Designing a Minibinder Against an EthD Domain-Containing Protein

The target was an EthD domain-containing protein, and its binding site combined helices, strands and loops. The binder was a helical miniprotein of 63 residues.

Target sequence: MPDYAYLVQMDIPAEHEADFNRVYDTEHAKYITNAPGVHSCDRFLLKSTDAPKFARYAALYGIDDPGVPTSAGWQVESEKGDWATKIRPHATNRTHTILRRIADAGDAYGDAGYLFIVQTDIAADAEDEFNHLYDTVHLPGLCEVDGVVSARRYRVETTNLDGLQKYAAMYRITGPSVIDSESWLAAVQDEWTAKVRDKCVGLTRTIMECVARHPSA

Starting binder sequence: SFKEHVDEFERLAVRLRDGKATDADKREMIRLAFIILDAIDRNPQLAEDVETFLEVLAELSAR

Here is the predicted structure of the unmutated complex.
């Protein structure tokens, strides 16, 4: 399991969306997953969010180190095919985030059709307790809920998105209804929620549909 | 501005070469690289003005 992830988010005008998805999945992701230090590329379409700004598309890459997406090896692969000339000029709201994996739970290799993302800052004097209870209580407990396959927690290493929350938890789930289920709602009422939830700052929730998966070649 | 981002990246690259770059310096270099590369994507002629930046990226990738 790679220690880092690269999250790239963007919008694409409706008239280019079909070509964007086709070129990404038949060319661009195939090329990028050949770059040194890239393990995978999973692509997502936004289904819902309460964040004030969230792009319609995202790609999540498993990577070896924070420098991979800006490396020459990545740049060489990113310029191949139709992506650079026919798709990239139309992309807007493009943001880049490097994430360091700090915890995981559930089936590390399990697959699910959706990604549930919880992003938050935390009051500085509560940060150690927030991390400890998240990793020992909250994340494992939620991964026992039916329809939750796995979860990973991340700390933002760097980003060009001003105001991005410092922490993200990403849950692989079988459908959007999992987070409204009686089992989820019961499991979420744990020691983490009792002690630290009210100290979170700017907490947002996002559901994305997985539209493609690309392992390294 | 673009020039300011490139100048800062190059200053941090000197610190990295000299063994004086902190972890925060390295993270900032990556952030600046994203900004510079996005700008070049929008205006490819900017690549003519940033040969040093491109050479530093290539050297880092070779390691």

At the outset, the binder's second helix lay across target Tyr6, Pro69, Thr70, His96 and Ile98, reaching Glu157 on one side and Arg88 and Arg94 on the other. Its third helix met target Ser71 and Ala72. All structures and effects described here were computed, not measured.

Step 1. Predicted affinity for the F34L, A58P, S61A variant fell far below that of the starting design, the current lead. No reliable complex emerged. Binder Phe34 had contacted target Tyr6, Pro69, Thr70, His96 and Ile98. Leucine probably covered this patch less well, and proline may have distorted the third helix.

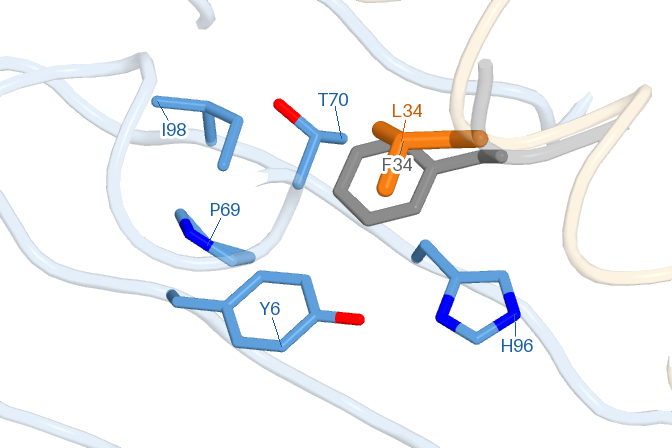
Binder swap F34L, with the old side chain gray, the new one orange, and target Tyr6, Pro69, Thr70, His96 and Ile98 blue. Throughout, dashed lines are the polar contacts of just the one model drawn; the description keeps to bonds found in a majority of the models.

Step 2. The R31N, L37S, S61H variant was predicted to associate far less readily than the lead, and could not be placed with confidence. Binder Arg31 had rested on target Thr159, and binder Leu37 on target Thr70 and Gln75. Shorter side chains may have sacrificed that packing, while histidine may have crowded target Ser71 and Ala72.

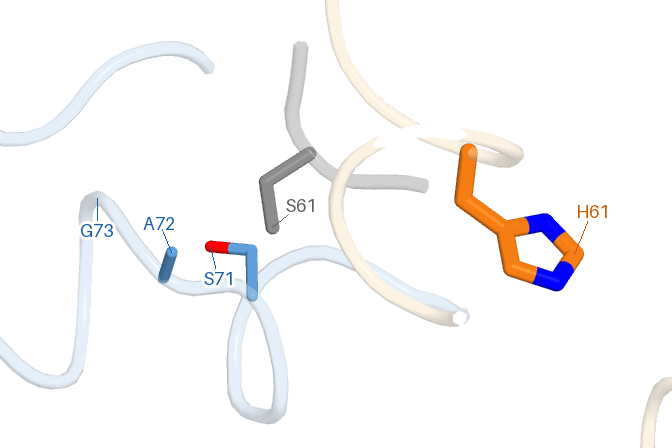
S61H, overlaid on the earlier pose, beside target Ser71, Ala72 and Gly73.

Step 3. The modelled effect of R27H, L57F and S61R was a reduction in binding. Binder His27 kept the backbone hydrogen bond to target Thr158 but lost arginine's salt bridge to Glu157, and binder Arg61 lost serine's hydrogen bond to target Ala72. Binder Phe57 settled against target Thr70 and Gln75 as binder Leu37 left them.

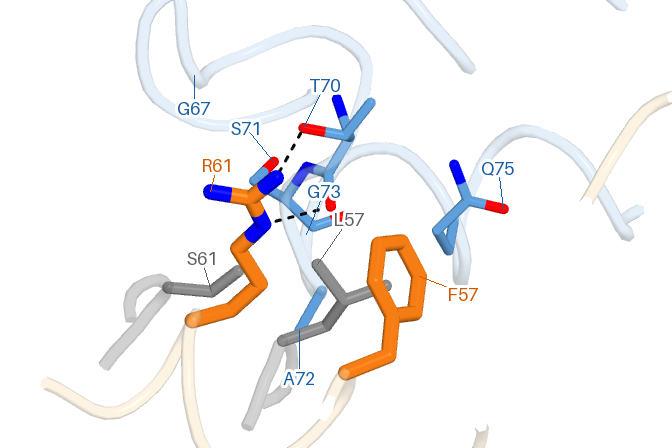
S61R and L57F near target Thr70, Ser71, Ala72 and Gln75.

Step 4. Our calculations indicated that F34M, L57R and S61R strongly disfavored complex formation. They gave no dependable pose. Flexible methionine may have substituted poorly for the flat ring at binder position 34, but its effect could not be separated from that of the bulky arginines.

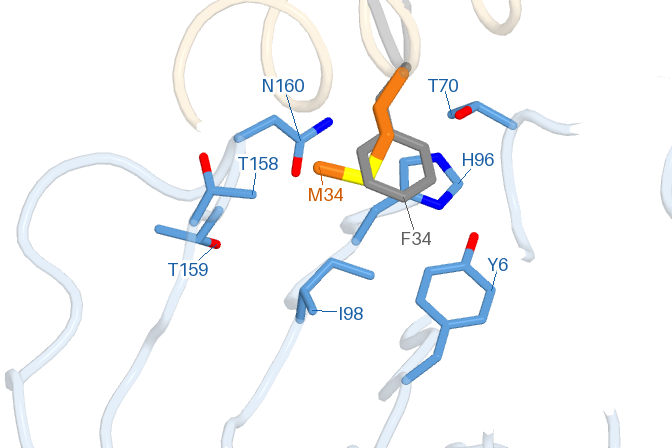
F34M among target Tyr6, Thr70, His96 and Ile98.

Step 5. With R27Y, D41T and L57K, predicted affinity stayed about the same, and the lead was retained. Salt bridges to target Glu157, Arg88 and Arg94 disappeared. In apparent compensation, binder Tyr27 lay against target Pro66, Glu157 and Thr158, while binder Lys57 hydrogen-bonded to target Gln75 and the Thr70 backbone.

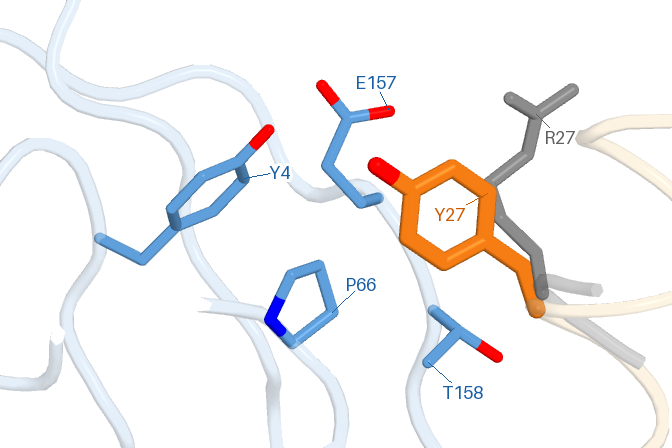
R27Y beside target Tyr4, Pro66, Glu157 and Thr158.

Step 6. The I30L, R31I, A58V variant was expected to associate much less readily. Its placement was uncertain. Binder Ile30 had fitted against target Pro66 and Thr158, and its neighbor Arg31 against target Thr159. Altered branching may have spoiled that fit, even though all the replacements were hydrophobic.

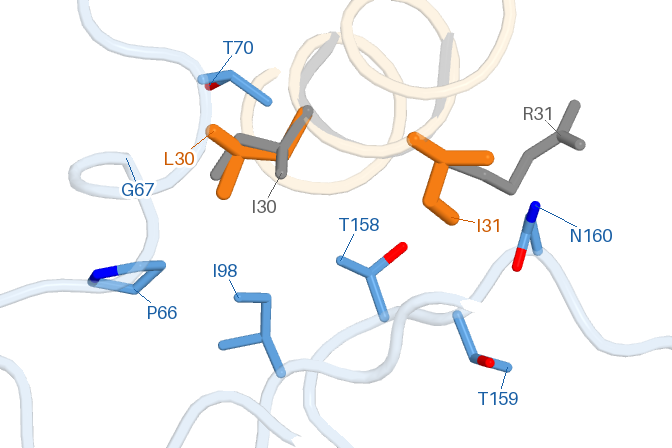
I30L and R31I, overlaid on the earlier pose, near target Pro66, Thr158 and Thr159.

Step 7. Together, R27N, A33T and F34L reduced computed binding. Binder Leu34 reached target Thr70 and His96 but missed Tyr6, Pro69 and Ile98, suggesting that it underfilled the patch. Neutral binder Asn27 offered target Glu157 a hydrogen bond in place of a salt bridge, while binder Thr33 preserved contact with target Thr70.

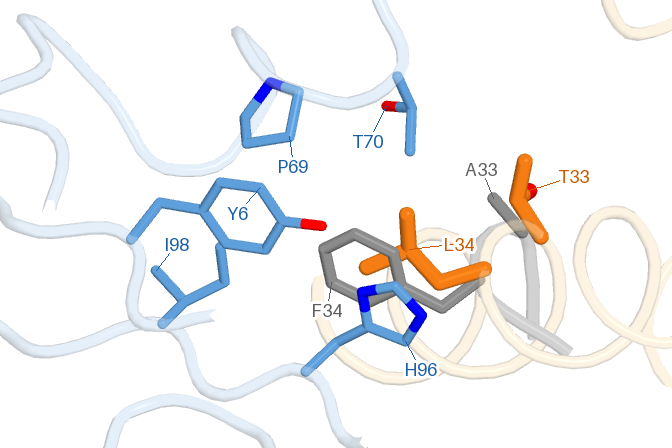
F34L and A33T with target Tyr6, Pro69, Thr70, His96 and Ile98.

Step 8. In the calculations, F34L, L37Q and L57P disfavored complex formation. The binder shifted: its Leu34 missed target Pro69 and Ile98, its Gln37 only grazed target Gln75, and its Ser61 lost the hydrogen bond to target Ala72. Proline within the third helix may have contributed to the movement.

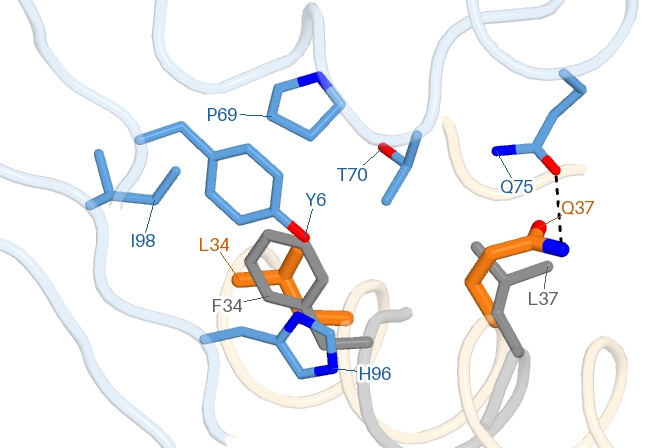
F34L and L37Q near target Tyr6, Thr70, Gln75 and His96.

Step 9. Predicted affinity for the R27L, I30Y, L37P variant dropped sharply. No convincing pose remained. Leucine could not pair with the charge of target Glu157, tyrosine may have been too large beside target Pro66 and Thr158, and proline probably disturbed the binder's second helix.

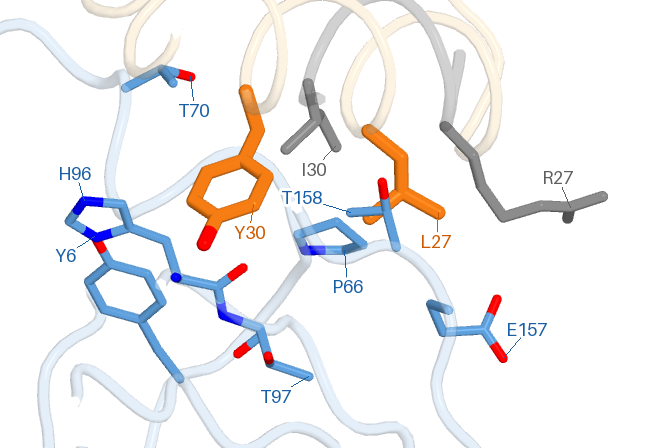
I30Y and R27L near target Pro66, Glu157 and Thr158.

Step 10. The L37M, L57F, L60Y variant was predicted to associate more readily and became the current lead. Binder Leu60 had made no lasting contact, whereas Tyr60 both packed against and hydrogen-bonded to target Thr70. Binder Phe57 met target Gln75, although Met37 had no steady partner. Elsewhere, binder Ile35 reached target Asn160, and binder Ser61 now bonded to target Ala72 backbone to backbone. Tyrosine's ring and hydroxyl plausibly suited the partly polar threonine, but no swap was tested alone.

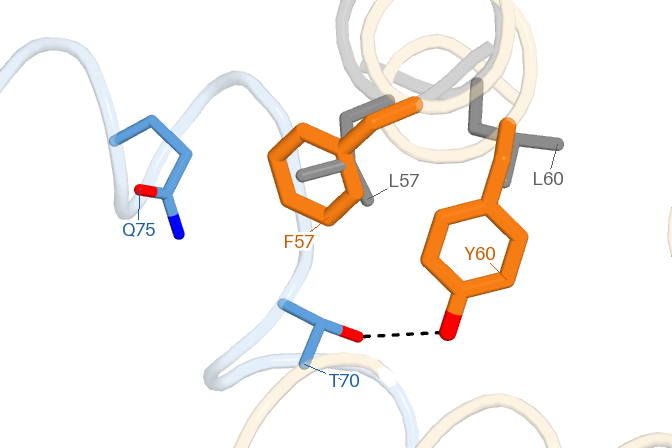
L57F and L60Y beside target Thr70 and Gln75, with the old binder overlaid on the new pose.

Step 11. Against this new lead, the computed effect of D38N, R42I and F57N was a large reduction in binding. The complex was poorly defined. Binder Asp38 had formed a salt bridge with target Arg94 and a hydrogen bond with His96. Removing its charge, along with the ring resting on target Gln75, may explain the loss.

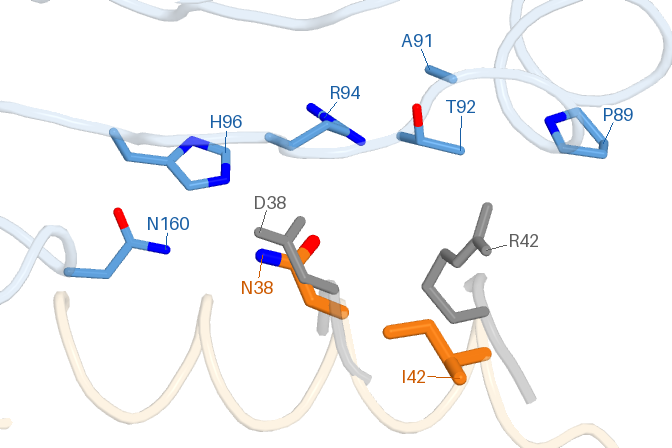
D38N and R42I, overlaid on the earlier pose, near target Arg94 and His96.

Step 12. Our calculations indicated that R27K, F57I and S61L strongly disfavored association. Binder Lys27 reproduced arginine's contacts, so the trouble more likely lay in the third helix. There, Ile57 met target Thr70 instead of Gln75, Leu61 lost contact with target Ser71 and Ala72, and the unchanged Tyr60 let go of target Thr70.

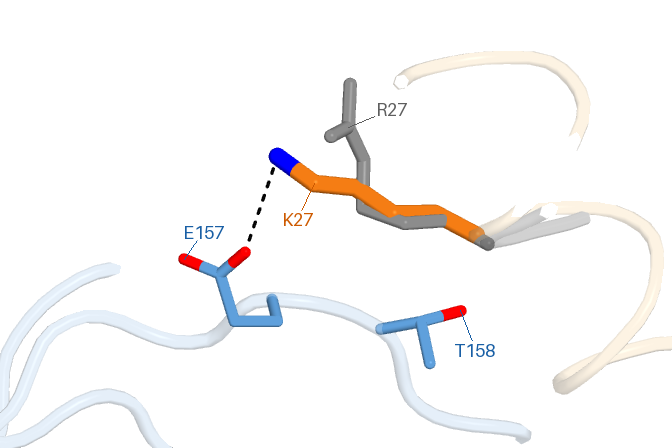
R27K beside target Glu157 and Thr158.

Step 13. With F34I, S61R and A62P, predicted affinity fell steeply. No trustworthy arrangement was found. Isoleucine lacked the broad face that binder Phe34 presented to the target, and arginine followed by proline may have disrupted the third helix's backbone hydrogen bond to target Ala72.

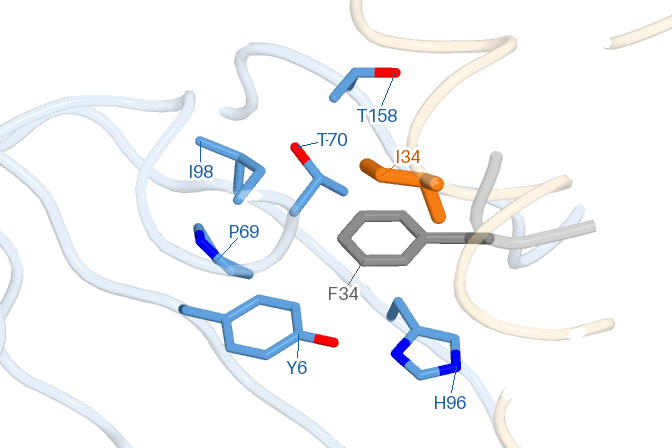
F34I among target Tyr6, Pro69, Thr70, His96 and Ile98.

Step 14. The I30E, S61Q, A62L variant was modelled as associating far less readily. Its position was unresolved. Glutamate may have paid a price for burying charge where binder Ile30 had met target Pro66 and Thr158, and glutamine may have been too long beside target Ala72.

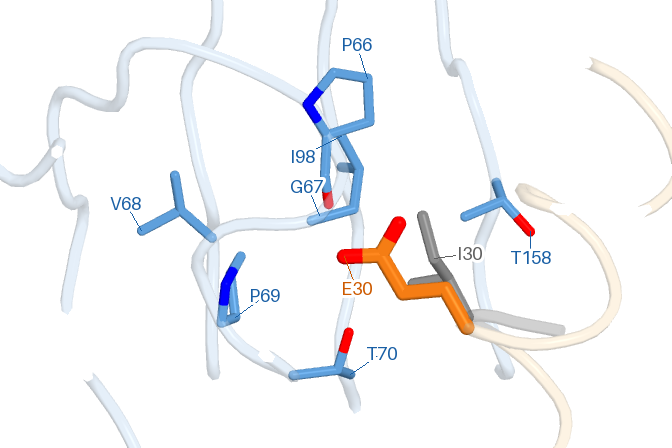
I30E, overlaid on the earlier pose, near target Pro66, Pro69 and Thr158.

Step 15. The swaps I30T, D38K and S61L greatly reduced expected binding. Without a reliable pose, the causes could only be inferred. Binder Lys38 would bring positive charge toward target Arg94, threonine would offer target Pro66 less nonpolar surface, and leucine would add bulk beside target Ala72.

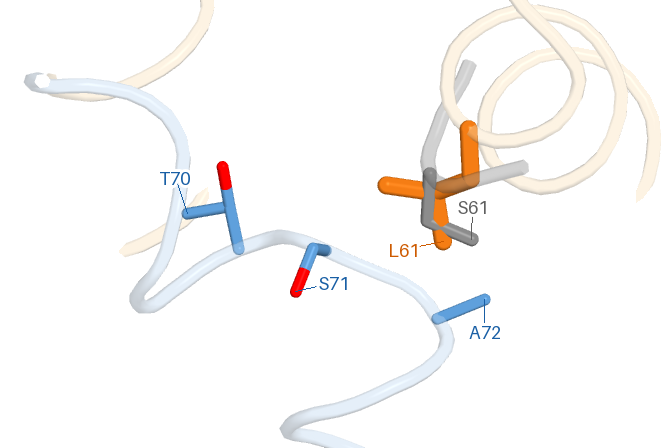
S61L, overlaid on the earlier pose, beside target Thr70, Ser71 and Ala72.

Step 16. The calculations indicated that E10R, A47E and S61A favored complex formation, and this variant became the current lead. Binder Ala61 kept the packing against target Ser71 and Ala72 and the backbone hydrogen bond, which needed no serine hydroxyl. Binder Asp38 gained packing against target Arg94, as did binder Phe57 against target Thr70. The binder's Arg10, in the first helix, and Glu47, in a loop, made no steady target contact, so the contacts did not reveal which swap helped.

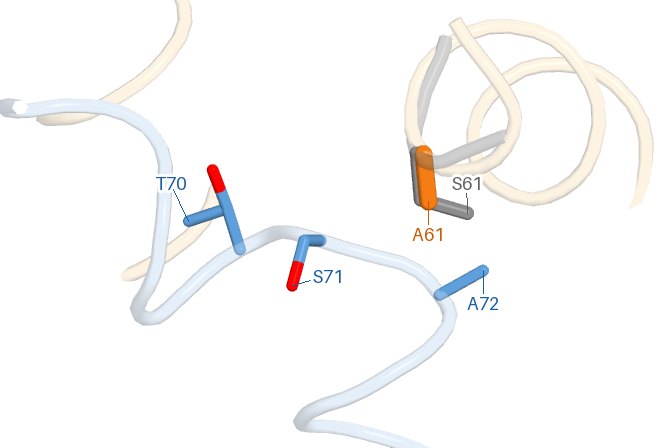
S61A beside target Thr70, Ser71 and Ala72.

Step 17. Predicted affinity for the R42E, N43S, A58R variant was essentially unchanged, and the swaps were not kept. Binder Glu42 gained a salt bridge to target Arg94, while binder Ser43 and Arg58 found no lasting partner. The bridge may have added little because binder Asp38 already paired with that arginine.

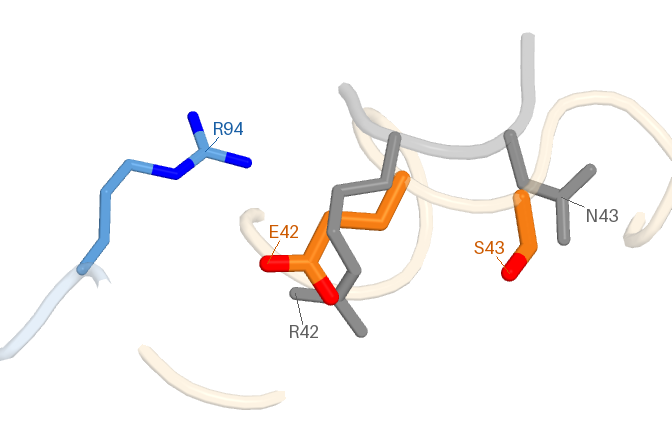
R42E and N43S with target Arg94.

The best design was therefore the lead from step 16, carrying E10R, L37M, A47E, L57F, L60Y and S61A. Its predicted binding was far better than the starting design's, and its interface was modelled with confidence.

Final binder sequence: SFKEHVDEFRRLAVRLRDGKATDADKREMIRLAFIIMDAIDRNPQLEEDVETFLEVFAEYAAR

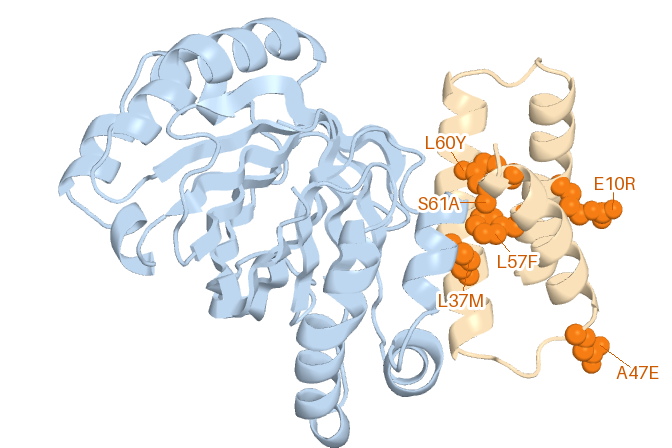
The final complex, with the target pale blue, the binder pale orange and side chains that differ from the start as orange spheres.

For this target, the predictions favored a second helix with a hydrophobic center: aromatic Phe34 over target Tyr6, Pro69, Thr70, His96 and Ile98, and Ile30 against target Pro66 and Thr158. Charged residues flanked it, with binder Asp38 facing target Arg94 and His96, binder Asp41 facing target Arg88 and Arg94, and binder Arg27 facing target Glu157. The salt bridges from positions 27 and 41 appeared replaceable when other contacts were gained.

On the third helix, the predictions favored aromatic Phe57 and Tyr60 around target Thr70 and Gln75, and a small residue at position 61 that let the backbone approach target Ala72. Because swaps always came in groups, these preferences remain inferences. Still, predicted binding fell in every variant that replaced binder Ile30, Phe34 or Asp38, enlarged position 61, or put proline in a helix, making these the changes to avoid.